# Fitting a nanobody to a PIN-family toxin

A surface that mixes oily side chains with charges poses a chemical problem: a binder must cover the former without stranding the latter away from water. Our target, a putative PIN-family toxin component of a toxin-antitoxin system, offers such a surface across its helices and neighboring loops.

Target sequence: MKIVLDTNVLVSAFISKQGQPAAVLDLAVTFPEIELILSQPILDEFKGVISRREVRERFGYSTKRIDQFVTTIRDASTTVEVKSDFKVIKEDPKDNFIVNTAVDGEAEFLISGDRHLRRLKRFKKVRIVSPRTMLGIIGDRFQELVISKDLE

Starting nanobody: QVQLQESGGGLVQAGGSLRLSCAASERSVSRGVVGWFRQGPGKEREFAAAIIEKGDITYYADSVKGRFTISRDNDKNTVYLQMNSLKPDDTAVYYCAALKSLLYGNPTEPEDYDYWGQGTQVTVSS

Modelled complex:
């Protein structure tokens, strides 16, 4: 199963280990049945968000934690070069690299909390789902991977 | 509940070998991040080895590198610690532990592990 997480899902997973974004990312970095697709633009936007002083001060994490998290997701992922230039998202055109990463990485799923992306439901072969929906799909396909507590 | 059960401890002469086993009650736990820790008499619990299936990643404490090998058998939901060239200083209770997520935990830090076994005694005689 090939998946892409949008930047906000990655940020949410970094900030809060108790949420559904974190649960999806944990499965993706732990189990080989789930292939996390990344691109340099996704990593750069993620680092840009979590490196802001206002965000760091609000949530109280160090640059060492940022580096460890980035290293973990990079080591557990397949990095793709984004060659596609589809202009799917009009409201936030800078986020088109997320959809293009999913297409070029041949992802089955793009995990997003963004209403604009989720309203599309699908682009080409890529299904756009919430973190909650993704946990349900993983639980149904790979029942032994999801601990009963996480499905609640 | 998630349960971890250690086995394979015992008495062995210096220079000998033992294989410890850690059986998990859930496959997702045995296939996740599994670590071995040890606590000698009057000492703090310390890291020995850890294994991560994704990426075939293993970690070893300097004190056990080249002598200990961590491995996994997915068919049995079991992680092994092969201990060779054992020394009296290796005498300890050995604990199996599981870490739910690398994202928030360091596999070498015992405080970061979510699940713990009951321990198995290893005694190395001179």
């Amino acid at each position: 199963m090939k998946i892409v997480l949008d930047t906000n899902v990655l940020v949410s997973a970094f900030i809060s280990k108790q949420g559904q974004p974190a649960a999806v990312l944990d499965l993706a970095v732990t189990f080989p049945e789930i292939e996390l697709i990344l691109s340099q633009p996704i990593l750069d936007e993620f680092k840009g968000v979590i490196s802001r002083r206002e965000v760091r001060e609000r949530f109280g994490y160090s640059t060492k934690r940022i580096d460890q998290f980035v290293t973990t997701i990079r080591d557990a992922s397949t990095t793709v070069e984004v060659k596609s230039d589809f202009k799917v998202i009009k409201e936030d055109p800078k986020d088109n690299f997320i959809v293009n990463t999913a297409v070029d990485g041949e992802a089955e799923f793009l995990i997003s909390g963004d209403r604009h992306l989720r309203r599309l439901k699908r682009f080409k072969k890529v299904r756009i789902v919430s973190p909650r929906t993704m946990l349900g799909i993983i639980g149904d396909r790979f029942q032994e991977l999801v601990i009963s507590k996480d499905l609640e | 509940q998630v349960q971890l059960q250690e086995s394979g401890g015992g008495l062995v002469q210096a220079g000998g070998s033992l294989r410890l086993s850690c059986a998990a009650s859930e496959r997702s736990v045995s296939r996740g991040v599994v670590g071995w820790f040890r606590q000698g008499p009057g000492k703090e619990r310390e890291f020995a080895a850890a294994i991560i299936e994704k990426g075939d990643i293993t970690y070893y404490a300097d004190s056990v590198k080249g002598r200990f090998t961590i491995s996994r058998d997915n068919d049995k939901n079991t992680v092994y610690l092969q201990m060779n060239s054992l020394k009296p200083d290796d005498t300890a209770v050995y604990y199996c532990a599981a870490l739910k997520s690398l994202l928030y935990g360091n596999p070498t830090e015992p405080e970061d592990y979510d699940y713990w076994g009951q321990g198995t005694q290893v005694t190395v005689s001179s």

The structures and outcomes here are all computed, with no affinity measurements behind them. Numbering runs sequentially along each chain, not by an antibody scheme. Changes are always to the binder, and each design is built on and compared with the reference, the best design so far.

## CDR3 against the helices

Suppose Y104W is present in CDR3. Does the nanobody become a poorer binder?

Result: No, it is predicted to be a better one. Tyrosine touches target K17 and hydrogen-bonds to the backbone of A13. Tryptophan gives up that bond but reaches target A22, R65 and F69 and hydrogen-bonds to D26. Its larger ring probably fills the space better. This becomes the reference.

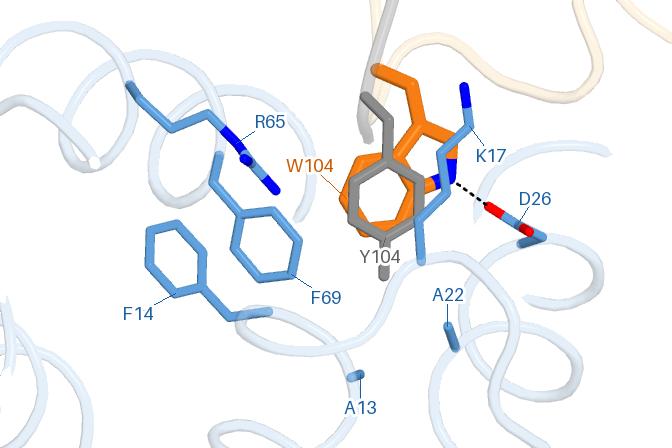
Y104W near target K17, A22, D26, R65 and F69, with the old side chain gray, the new one orange and target residues blue. Only one of the repeated predictions is pictured each time, with dashes for its possible hydrogen bonds; the text goes by what most predictions agree on, which may be fewer bonds.

Is binding lost with S101F/L103V, both in CDR3?

Result: No, predicted binding is about the same. Phenylalanine cannot keep serine's hydrogen bond to target D26, and valine no longer reaches target V29 or T72. The binder shifts and makes new backbone hydrogen bonds, which may compensate. The reference stays.

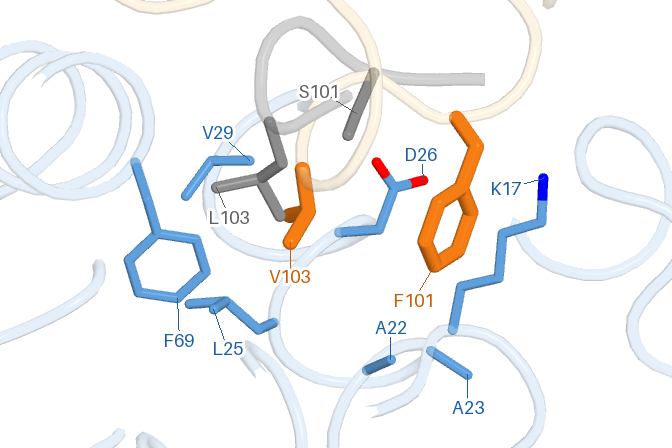
S101F/L103V near target L25, D26, V29 and F69.

Is the CDR3 pair L103F/N106R worth making?

Result: Probably not; binding is predicted to fall. Phenylalanine keeps leucine's partners and adds target I73, while position 106 only grazes target Q68 either way. Elsewhere, binder K54 loses a backbone hydrogen bond to target T30. Neither change is kept.

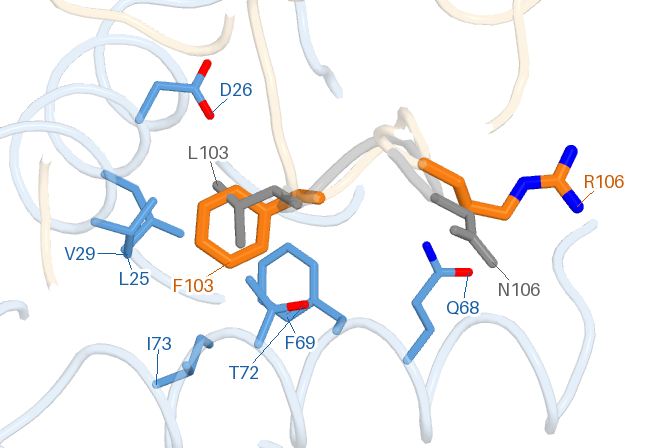
L103F/N106R near target L25, Q68, F69 and I73.

Does G32L/L103F, pairing CDR1 with CDR3, help or hurt?

Result: It hurts predicted binding. Leucine 32 makes only glancing contact, phenylalanine again reaches target I73, and binder K100 loses its salt bridge to target D26. Both phenylalanine designs fall behind, hinting that the ring fits poorly, though it is never tested alone.

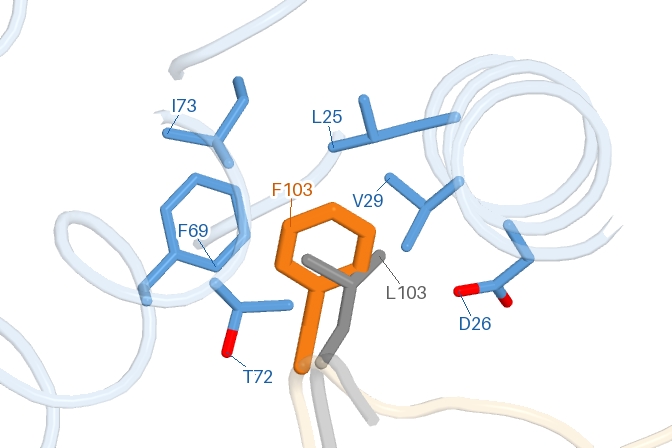
L103F near target L25, V29, F69 and I73.

## CDR2 and its neighboring loops

What does K54T, in CDR2, do to affinity?

Result: It lowers predicted affinity. Lysine reaches the backbone of target A28, I34 and A76, where its ammonium group can donate hydrogen bonds to carbonyls. The shorter threonine bonds instead to the backbone of target V29, T30 and F31, and the binder shifts. Lysine's reach and charge seem to matter, and it stays.

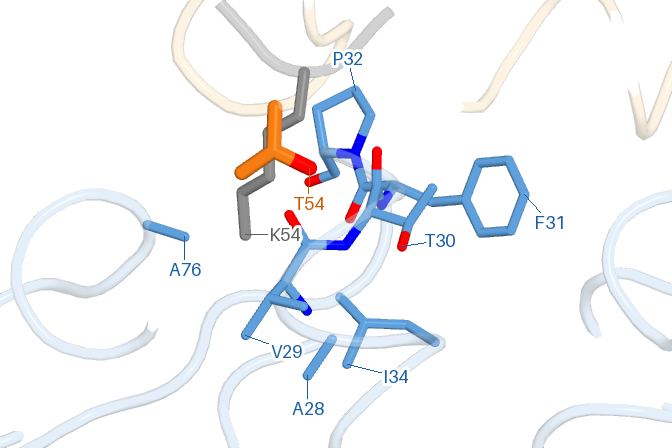
K54T near target A28, V29, T30, I34 and A76.

Suppose R31L/E53Y/L102W is present, one change in each CDR. Is this a poorer binder?

Result: No, the prediction improves. Leucine 31 gives up arginine's salt bridge to target E33 but rests against F31 and S148. Tyrosine 53 removes a negative charge near target E33 and covers T30 and F31. Tryptophan 102 lies across target T72, D75 and A76, where leucine made little contact. The binder also shifts, and no single change can claim the gain. All three enter the reference.

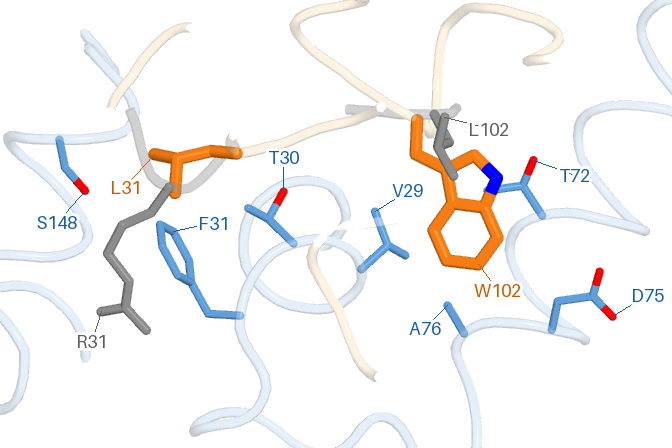
R31L/L102W near target F31, T72, D75, A76 and S148.

Is binding lost with Y53W/G105D, in CDR2 and CDR3?

Result: Yes, predicted binding declines sharply. Tryptophan trades target T30 for P32, and aspartate loses glycine's backbone hydrogen bond to target Q68. The binder moves, taking its L31 off the target. Ring bulk or the loss of glycine's flexibility could be responsible; both changes are dropped.

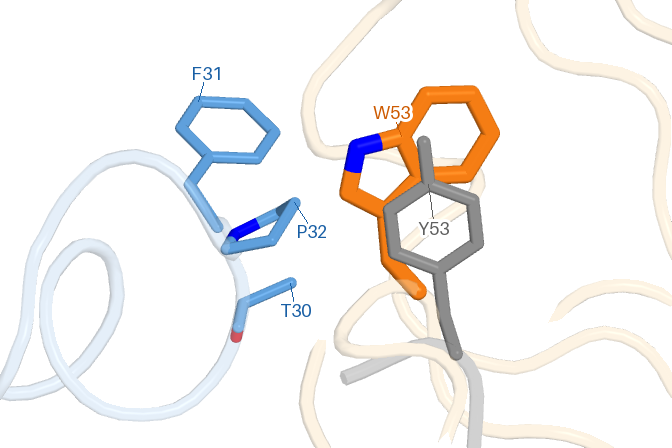
Y53W near target T30, F31 and P32.

Is R27Q/Y59R, in CDR1 and CDR2, worth making?

Result: Probably, yes; a gain in binding is predicted. Position 27 gives up only a faint touch on target S148. At 59, tyrosine's hydrogen bond to target D75 becomes a salt bridge, and binder W102 and L103 gain backbone bonds to target Q68. The charge pairing is a plausible cause, though not isolated. Both changes join the reference.

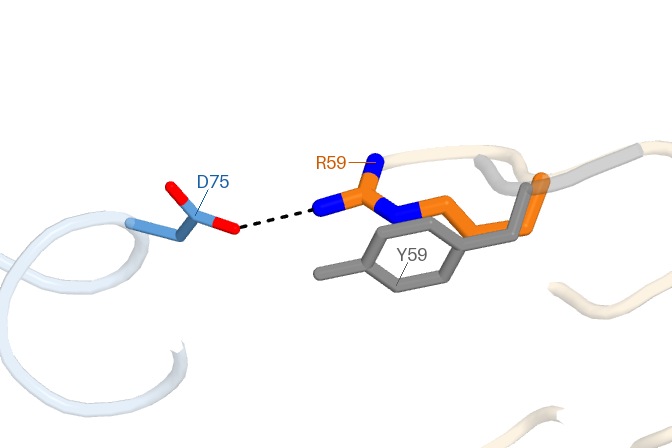
Y59R beside target D75.

## The middle of CDR3

Does W102L/W104Y, restoring the starting residues, help or hurt?

Result: It hurts predicted binding badly. Leucine leaves target T72, D75 and A76, while tyrosine regains the bond to target A13 but loses R65 and F69. The binder shifts and its R59 salt bridge breaks. The tryptophans, which stay, probably help hold the whole loop in place.

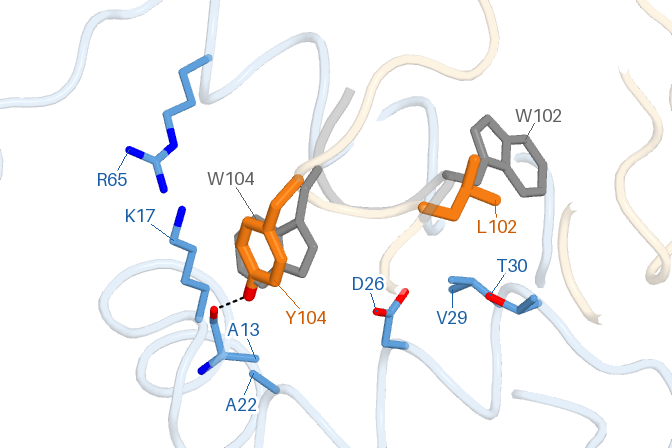
W102L/W104Y near target A13, K17, A22, D26 and R65.

What does Y53N/S101W/L103W, in CDR2 and CDR3, do to affinity?

Result: Predicted affinity drops steeply. Asparagine abandons target T30 and F31. Both new tryptophans contact target A22, which binder W104 touches in the reference, and the binder repositions, losing K54's bond to target A28. Crowding may contribute. The reference stands.

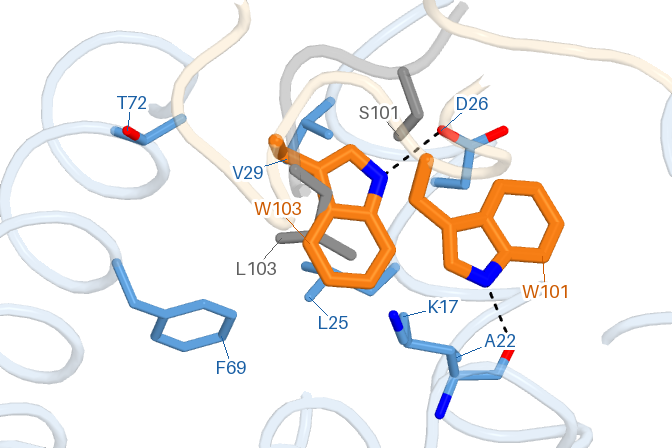
S101W/L103W near target K17, A22, L25, D26 and F69.

Suppose W104E is present. Does this make a poorer binder?

Result: Yes, a much poorer one in the prediction. Glutamate finds no stable partner where tryptophan lies against target K17, A22, R65 and F69. Despite the positive charges nearby, this spot appears to need a broad nonpolar surface. Tryptophan stays.

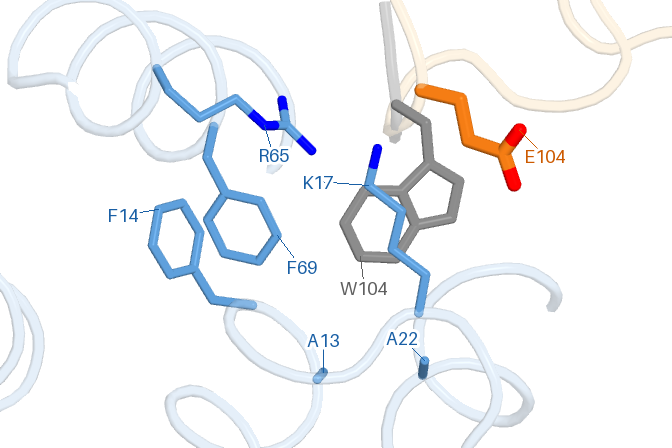
W104E near target K17, A22, R65 and F69.

## The edges of the interface

Is binding lost with L31D/Y53W, in CDR1 and CDR2?

Result: Yes, it is predicted to decline. Aspartate still touches target F31 and hydrogen-bonds to S148, but placing a charge against that ring may be costly. Tryptophan leaves target T30 and F31 for P32, and CDR3 loses backbone bonds to target Q68. Neither change is kept.

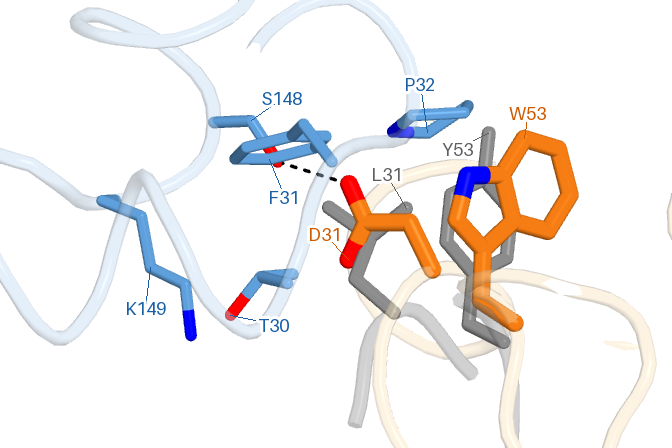
L31D/Y53W near target T30, F31, P32 and S148.

Is Y115W, at the end of CDR3, worth making?

Result: Not for binding; essentially no change is expected. Neither ring makes lasting contact with the target, so the extra surface has nothing to cover. Tyrosine remains.

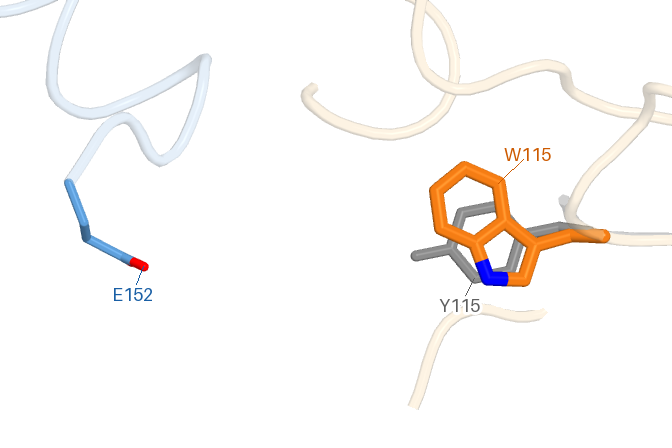
Y115W with target E152.

Does V29R/G105P/N106D, in CDR1 and CDR3, help or hurt?

Result: It hurts, with a large predicted loss. Arginine gains a salt bridge to target E33 where valine had no partner, but proline loses glycine's backbone bond to target Q68, and aspartate only brushes target K64 and Q68. Binder L31 also lets go. Proline's rigidity may distort the loop. The reference is unchanged.

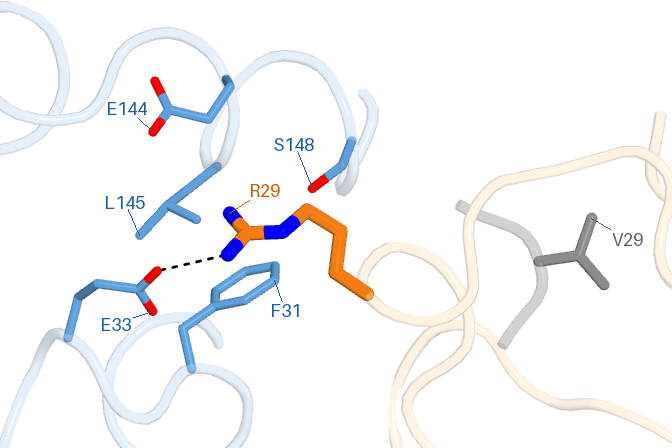
V29R near target F31, E33 and S148, with the old binder laid onto the new pose.

## Around binder position 54

What does K54H/R59H/S101R, in CDR2 and CDR3, do to affinity?

Result: It greatly lowers predicted affinity. Histidine 54 loses lysine's bonds to the backbone of target A28 and I34, and histidine 59 loses the salt bridge to target D75. Arginine 101 pairs with target D26 and D150 as the binder shifts, apparently without making up the difference. None is kept.

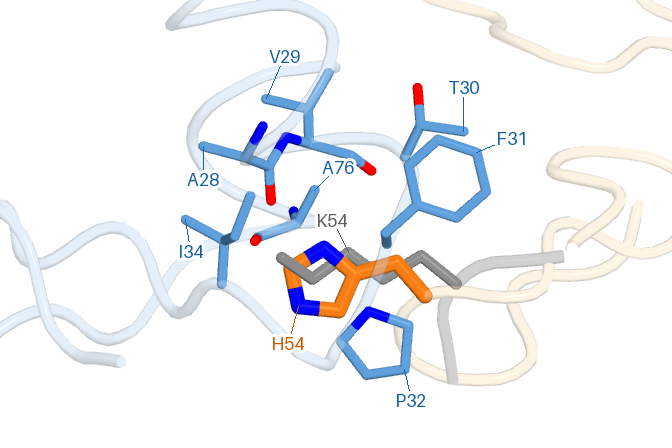
K54H near target A28, V29, T30, I34 and A76.

Suppose K54W/I57K is present in CDR2. Is the binder poorer?

Result: Yes, it is predicted to be far poorer, and no reliable bound arrangement emerges. In the reference, K54 bonds to the target's backbone and I57 barely meets target D75. Losing lysine 54 is a reasonable suspect, but there are no trustworthy new contacts to explain the result.

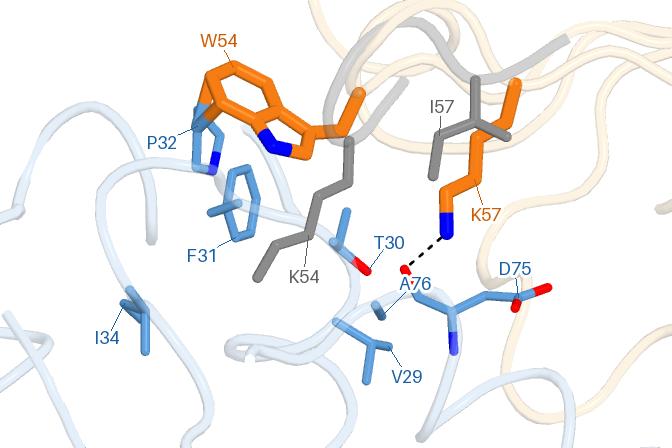
K54W/I57K near target V29, T30, I34, D75 and A76.

## What this target wants

The best design carries R27Q/R31L/E53Y/Y59R/L102W/Y104W. It is predicted to bind far better than the start, with a confidently modeled interface.

Final nanobody: QVQLQESGGGLVQAGGSLRLSCAASEQSVSLGVVGWFRQGPGKEREFAAAIIYKGDITRYADSVKGRFTISRDNDKNTVYLQMNSLKPDDTAVYYCAALKSWLWGNPTEPEDYDYWGQGTQVTVSS

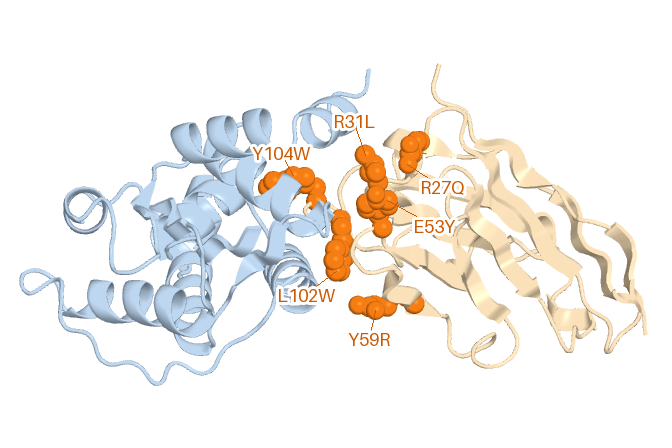
The final complex, with the target pale blue, the binder pale orange and side chains that differ from the start as orange spheres.

The predictions favor a large aromatic ring at binder position 104, against target K17, A22, R65 and F69, and a long, positive lysine at 54, reaching the target's backbone at A28 and I34. Single changes support both.

Evidence from combined changes favors binder W102 over target T72, D75 and A76, a modest aliphatic side chain at 103 against target L25 and F69, and binder L31 and Y53 around target F31. Polar support comes from binder R59 with target D75, binder S101 with target D26, and binder G105 with target Q68.

The predictions argue against glutamate at 104 and against replacing K54, and more tentatively against aromatic rings at 103, tryptophan at 53 and replacing G105. They give little reason to add a salt bridge or a larger ring if it displaces the contacts already there.